The starting design was a nanobody placed against a helical face of L-dopachrome isomerase from the hybrid pear Pyrus ussuriensis × Pyrus communis. Residues are numbered sequentially along each chain, without antibody-specific numbering.

Target sequence: MPTFNLFTDVPVDGVVASDILKDATKAVSKIIGKPESYVMILLNRTLPIASACTEEPAVYAELISIGSIGPGVNEKLSSTIAEVLETKLSIDSSRSYIKFYDVERSFFGFNGSTF

Starting nanobody: DVQLVESGGGLVQAGGSLRVSCAASGRIFDFGRMGWFRQAPGKEREFVAAIGYILDYTYYADSVKGRFTISRDSAKNTVYLQMNSLKPEDTAVYYCAAQDHRYTRSVGNEDLYSYWGQGTQVTVSS

Predicted starting complex, target first:
């Protein structure tokens, strides 16, 4: 159950937000190799962010997955998401960070239980 | 290994159209972008167009915007360059190229493309 949580200081309008959610879902699904129906994307926009002592456009993100990630997949995810953010929000990839979490099934709750 | 094979080059009159193709095989999951560069006699190779492998974002050199269209058929692992309103200045060897996903920061920098085809000649007569 891939979950991708994006945080940005960019004010993102609803049309652009919808485009990002769609493209991020597609990218995560293709790269991790799970159906789009298993992917959750959260976009937290217009949040104060300071990075490298500036408040210029930036992104922090977290990808949580029960397996199916690792060094090669994570590099592909990082580069592909950077392309989405640069294309849609004009955020320089040097100001975009993704933390990857490979979690155990029992540490991920779903439907009143765990996986 | 990765192979890129171009086809579709030829001779065409100014104002005409031509479509070139690039078929990819091998470890294509590692690609960031695929695209086209061109080199005219006595000139440096220059960027023409590229398309993302996972997402279909397109990129064009200013000299070809509005005239050239890049597209991809993921089922065939093939990238197409449709060239319309051709000018004699478009005469060149057109090279298919692909980026490794680790080197995608600059779309137009040929040094960041790891895989290259052998090229196909496009000649535009006046």
């Amino acid at each position: 159950m891939p979950t991708f949580n994006l945080f940005t200081d960019v004010p993102v309008d609803g049309v652009v937000a919808s485009d990002i959610l769609k493209d991020a879902t597609k990218a995560v699904s293709k790269i991790i190799g799970k159906p789009e129906s298993y992917v959750m994307i959260l976009l937290n926009r217009t949040l104060p962010i300071a990075s490298a002592c500036t408040e210029e456009p930036a992104v922090y993100a977290e990808l949580i997955s029960i397996g199916s990630i690792g060094p090669g997949v994570n590099e592909k995810l990082s580069s592909t998401i950077a392309e989405v953010l640069e294309t849609k929000l004009s955020i320089d990839s040097s100001r975009s960070y993704i933390k990857f979490y490979d979690v155990e099934r029992s540490f991920f709750g779903f439907n009143g239980s765990t996986f | 290994d990765v192979q890129l094979v171009e086809s579709g080059g030829g001779l065409v009159q100014a104002g005409g159209s031509l479509r070139v193709s690039c078929a990819a095989s091998g470890r294509i999951f590692d690609f960031g972008r695929m695209g086209w560069f061109r080199q005219a006699p006595g000139k440096e190779r220059e960027f023409v167009a590229a398309i993302g492998y996972i997402l279909d974002y397109t990129y064009y050199a200013d000299s070809v915007k509005g005239r050239f269209t890049i597209s991809r058929d993921s089922a065939k692992n093939t990238v197409y360059l449709q060239m319309n309103s051709l000018k004699p200045e478009d005469t060149a060897v057109y090279y298919c190229a692909a980026q490794d996903h680790r080197y995608t920061r600059s779309v137009g920098n040929e040094d960041l493309y790891s895989y290259w085809g052998q090229g196909t000649q496009v000649t535009v007569s006046s």

Nothing was measured in the laboratory: the structures were predicted, and each effect was judged by a computed score of the interface.

The binder's CDR2 lay across two target helices. Its Ile54 rested on the target's Ala27, Lys30, Ile31 and Thr80, and its Leu55 on Asp23, Lys26 and Thr80. Tyr57 hydrogen-bonded to the target's Asp23 and lay against Glu83, Val84, Thr87 and Lys88. That Glu83 also received a salt bridge from Arg33 of CDR1 and a hydrogen bond from Tyr59, while His101 and Arg102 of CDR3 met the target around Glu75. Each variant changed the binder of the incumbent, the best design up to that point.

The first variant, Phe29→Glu/Phe31→Asn/Leu55→Asp/His101→Gln, was far inferior by the score. No reliable pose emerged, so its new contacts were unknown. Aspartate in place of Leu55 would have brought negative charge near the target's Asp23, a plausible but unisolated cause.

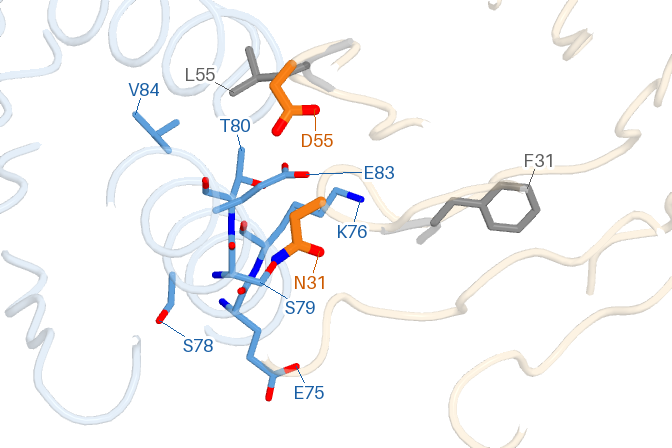
Leu55→Asp and Phe31→Asn on the earlier pose near target Lys76, Thr80 and Val84, with old side chains gray, new ones orange and target residues blue. Each close-up shows one of several predicted models, with close polar atoms joined by dashes; only those that persist from model to model count as bonds in the text.

Arg33→Lys/Ile54→Leu/Tyr57→Trp/Arg105→Val also proved far inferior, with no dependable placement. Although mostly conservative, the changes reshaped both Ile54 and Tyr57 and removed the hydroxyl suited to bonding with the target's Asp23.

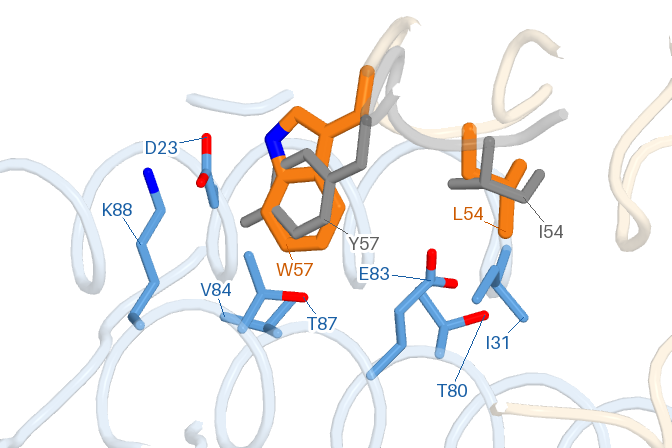
Tyr57→Trp and Ile54→Leu beside target Asp23, Ile31, Thr80 and Val84.

With Gly52→Arg/Tyr57→Asp, the design became far inferior and its pose uncertain. Arginine may have crowded the spot where glycine grazed the target's Glu83, and aspartate would have replaced a broad ring with negative charge between the target's Asp23 and Glu83.

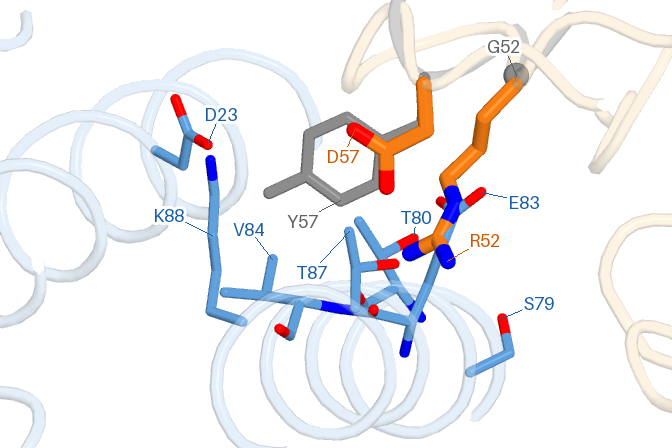
Tyr57→Asp and Gly52→Arg on the earlier pose near target Asp23 and Glu83.

Phe29→Tyr/Ile54→Met scored about level with the incumbent, which was retained. Methionine kept the backbone hydrogen bond to the target's Lys30 and the packing on Lys30, Ile31 and Thr80, though not on Ala27, suggesting room for a flexible hydrophobic chain. Binder positions 29 and 101 both lost touch with the target's Lys76.

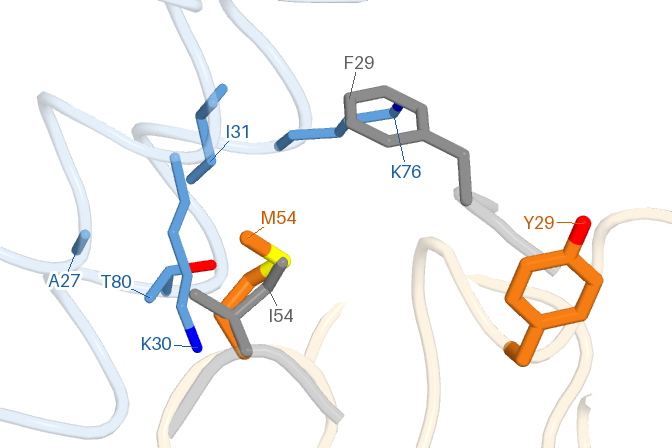
Ile54→Met and Phe29→Tyr with target Lys30, Ile31, Lys76 and Thr80.

Phe29→Asn/Arg33→Val/Gly52→Ser/Tyr57→Arg yielded a far inferior design that could not be placed reliably. Valine could not reproduce the salt bridge to the target's Glu83, and arginine, despite its acidic neighbours, may have been a poor substitute for the ring of Tyr57.

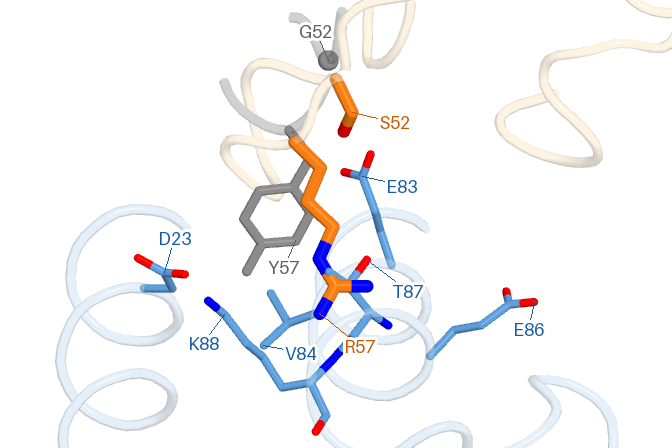
Tyr57→Arg and Gly52→Ser on the earlier pose near target Asp23, Glu83 and Val84.

Phe29→Tyr/Asp30→Asn/Phe31→Trp made no appreciable difference and was set aside. Position 29 still bonded to the target's Lys76 through the backbone, position 30 still only brushed it, and position 31 remained without steady contact.

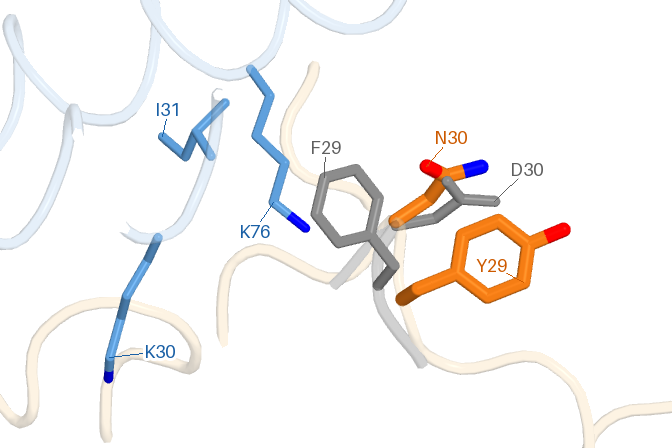
Phe29→Tyr and Asp30→Asn near target Lys30, Ile31 and Lys76.

The score rated Gly32→Leu/Arg33→Lys/Leu55→Val/Tyr59→Phe far inferior, and the pose was unresolved. Both partners of the target's Glu83 had been altered, with phenylalanine lacking the bonding hydroxyl, while valine offered less reach than Leu55.

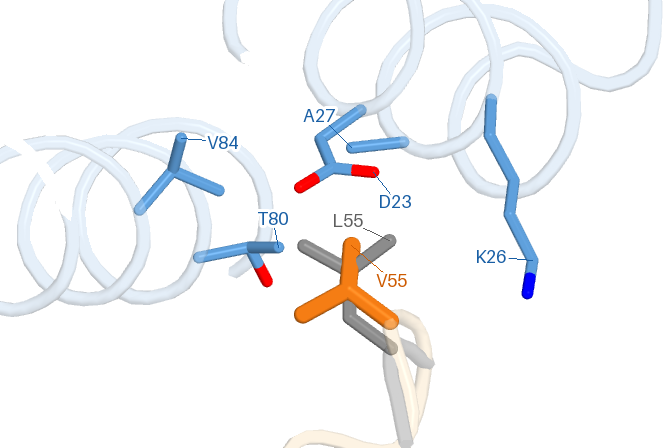
Leu55→Val among target Asp23, Lys26, Ala27 and Thr80.

Phe29→Asp/Leu55→Phe/Tyr59→Asp/Arg105→Glu was likewise far inferior and lacked a trustworthy pose. Aspartate at 59 would have exchanged a donor to the target's Glu83 for a repelling charge, and phenylalanine may have been too bulky at 55.

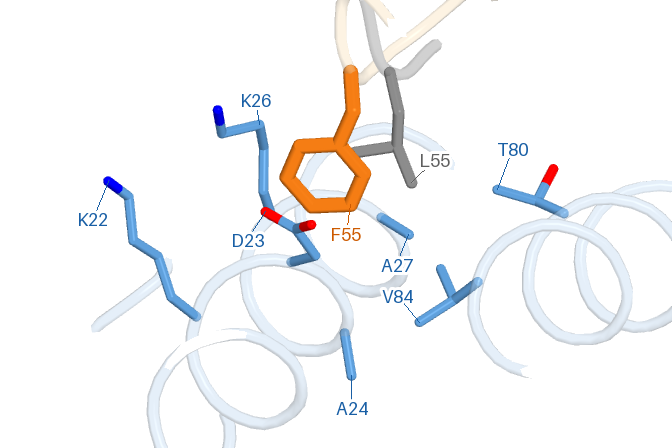
Leu55→Phe on the earlier pose near target Asp23, Lys26, Ala27 and Thr80.

After Gly32→Ala/Ile54→Tyr/Tyr57→Gly, the result was far inferior, with no settled placement. Glycine removed the whole side chain that had spanned the target's Asp23 and Val84, and tyrosine perhaps overfilled the space Ile54 had occupied.

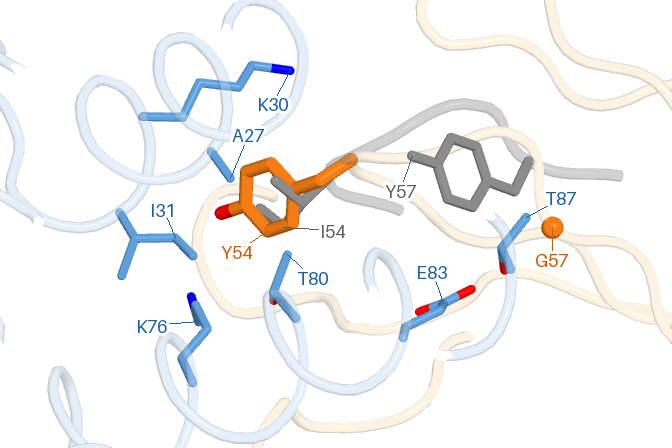
Ile54→Tyr and Tyr57→Gly with target Ala27, Ile31, Thr80 and Thr87.

Asp30→Glu/Met34→Val was superior by the score and became the incumbent. Neither new residue touched the target steadily, so any effect was presumably indirect. The binder gained packing of Phe31 on Lys76 and Tyr103 on Ser79, plus a hydrogen bond from His101 to Glu75. It lost Phe29's backbone bond and Arg33's salt bridge, so the contacts did not clearly explain the gain.

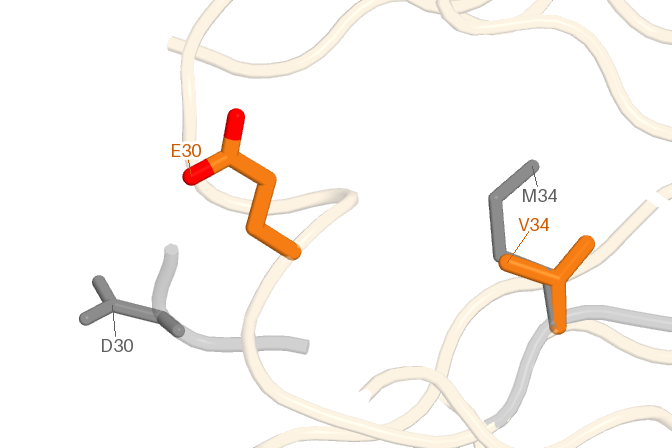
Asp30→Glu and Met34→Val, with the old binder laid onto the new pose and no target residue close enough to draw.

Gly52→Ser/Asp111→Ala/Ser114→Ala proved superior in turn and was carried forward. Where glycine had only grazed the target's Glu83, serine hydrogen-bonded to it, and Arg33's salt bridge returned. Binder residues 29 and 31 formed backbone bonds to the target's Lys76, although Phe31 no longer packed there. The alanines made no steady contact, leaving serine the likeliest contributor, though it was not tested alone and had also appeared in a far inferior variant.

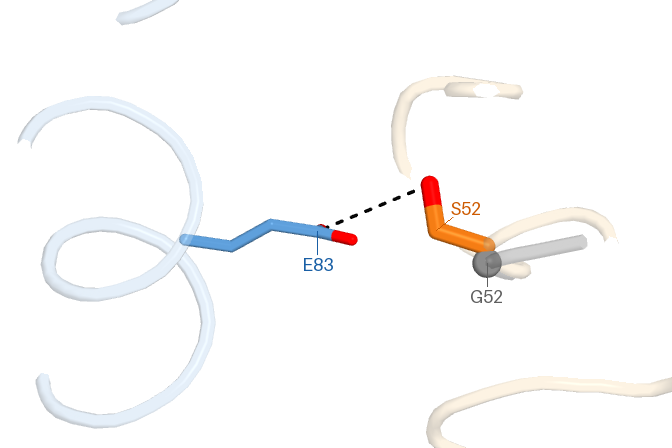
Gly52→Ser beside target Glu83.

Gly32→Ala/His101→Phe/Tyr103→Asp/Thr104→Ala gave a superior design, which replaced the incumbent. Phenylalanine packed on the target's Lys76 and Ser79, giving up histidine's hydrogen bonds to Glu75 and Ser79. Both alanines brushed Ser79, Tyr59 gained packing on Glu83, and framework Arg72 no longer sat near the target's like-charged Lys30. However, the backbone bonds to Lys76 disappeared, and Asp103 kept none of tyrosine's broad packing or its hydrogen bond to the target's Glu86. The contacts alone did not account for the improvement.

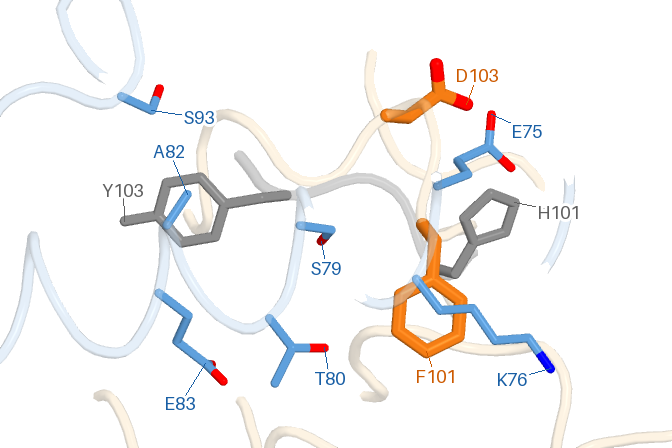
His101→Phe and Tyr103→Asp near target Glu75, Lys76, Ser79 and Glu83.

Arg33→Gln/Ser52→His/Leu55→Trp/Arg102→Ser left the design far inferior, without a credible pose. It removed positive charges beside the target's Glu83 and Glu75 and put larger rings at two CDR2 contact positions, any of which could have been responsible.

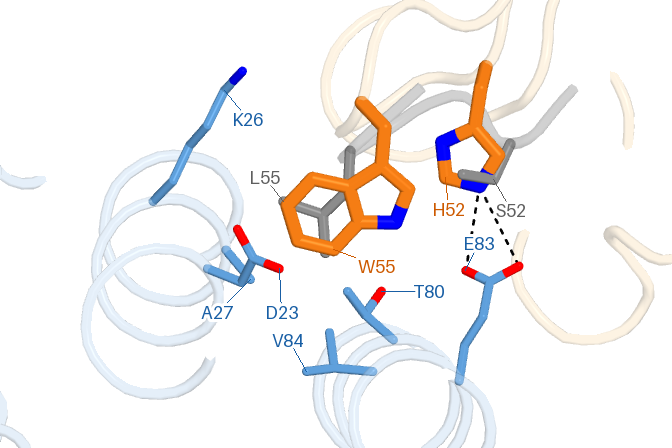
Leu55→Trp and Ser52→His with target Asp23, Lys26, Thr80 and Glu83.

For Leu55→Met/Tyr57→Pro/Phe101→Asp, the verdict was far inferior and the placement uncertain. Proline could not supply Tyr57's hydrogen bond and may have distorted CDR2, while aspartate would have traded ring packing for negative charge near the target's Glu75.

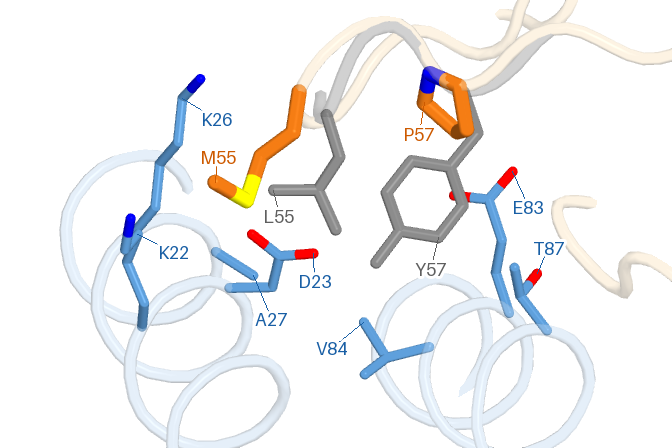
Leu55→Met and Tyr57→Pro on the earlier pose near target Asp23, Lys26 and Val84.

Ile54→Trp/Tyr57→Asn/Phe101→Gln came out far inferior, again with no reliable complex. Two aromatic contacts gave way to amides, and tryptophan was probably too large for the patch around the target's Ala27 and Ile31.

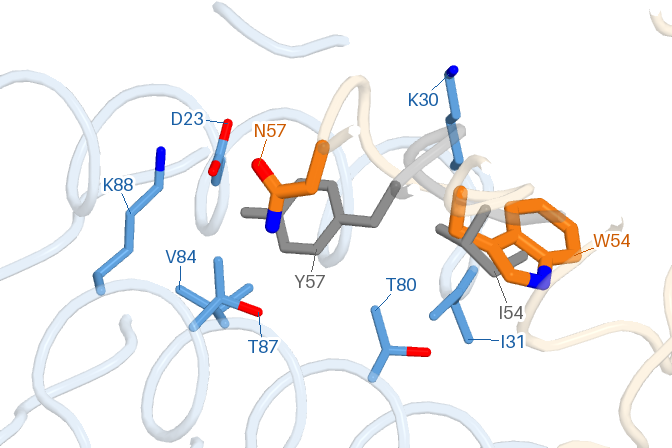
Ile54→Trp and Tyr57→Asn with target Asp23, Ile31, Thr80 and Val84.

Arg33→Gln/Ile54→Ala/Tyr59→Ile/Arg102→Trp was far inferior by the score, and its pose could not be established. Alanine would have left much of Ile54's patch uncovered, while the target's Glu83 lost both a charged partner and a hydroxyl donor.

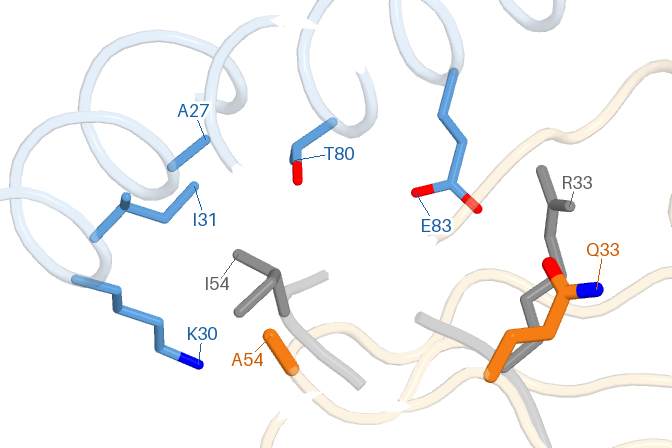
Ile54→Ala and Arg33→Gln on the earlier pose near target Ala27, Ile31 and Glu83.

Phe29→Asp/Tyr53→Leu/Asp100→Thr/Val107→Pro was superior and was adopted. Only Asp29 among the new residues contacted the target steadily, restoring a backbone hydrogen bond to Lys76. Phe101 gained a backbone bond to the target's Ser79 and Arg102 a salt bridge with Glu75, although Tyr59 lost its packing on Glu83 and Arg72 again approached Lys30. The changes may have repositioned the loops, but none could be credited individually.

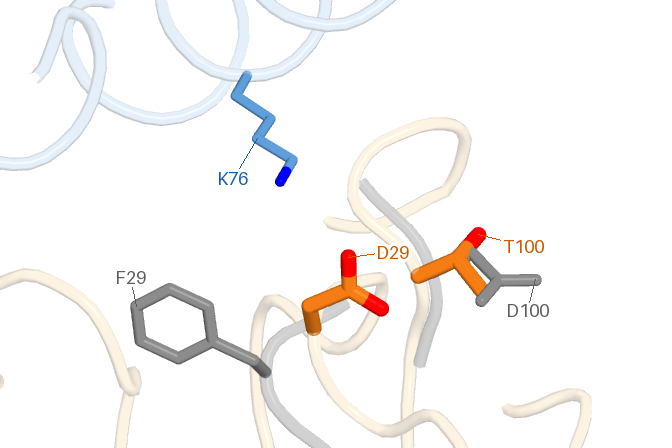
Phe29→Asp and Asp100→Thr with target Lys76.

This last variant was the best overall, far superior to the start by the score and with a confidently predicted interface. It carried Phe29→Asp/Asp30→Glu/Gly32→Ala/Met34→Val/Gly52→Ser/Tyr53→Leu/Asp100→Thr/His101→Phe/Tyr103→Asp/Thr104→Ala/Val107→Pro/Asp111→Ala/Ser114→Ala.

Final nanobody: DVQLVESGGGLVQAGGSLRVSCAASGRIDEFARVGWFRQAPGKEREFVAAISLILDYTYYADSVKGRFTISRDSAKNTVYLQMNSLKPEDTAVYYCAAQTFRDARSPGNEALYAYWGQGTQVTVSS

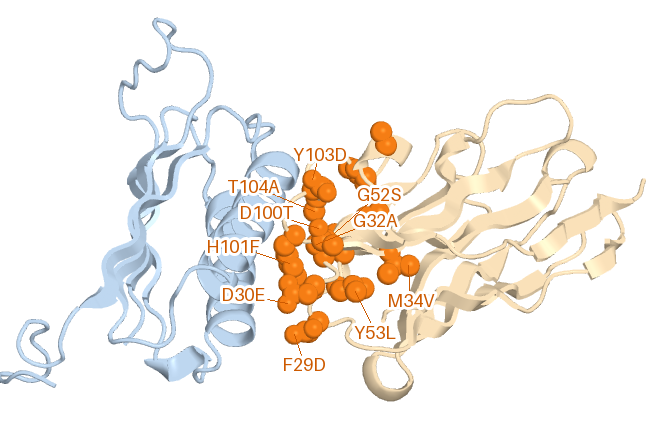
The final complex, with the target pale blue, the binder pale orange and side chains that differ from the start as orange spheres.

Because every variant combined changes, the preferences at single positions remained inferences. The predictions favored a conserved CDR2 core in the binder: a medium-sized hydrophobic residue at 54 (isoleucine, with methionine tolerated) over the target's Ala27, Lys30, Ile31 and Thr80, leucine at 55 beside it, and tyrosine at 57 bonding to Asp23 while covering Val84 and Thr87. They favored surrounding the target's Glu83 with the binder's positively charged Arg33 and the hydroxyls of Ser52 and Tyr59. At the edge, they favored a ring at 101 against the target's Lys76 and Ser79, and arginine at 102 opposite Glu75, while position 29, which bonded through its backbone, accepted varied side chains. They argued against large rings or truncation at 54 and against replacing Arg33, Leu55, Tyr57 or Tyr59, especially with acidic residues facing the target's Asp23 or Glu83.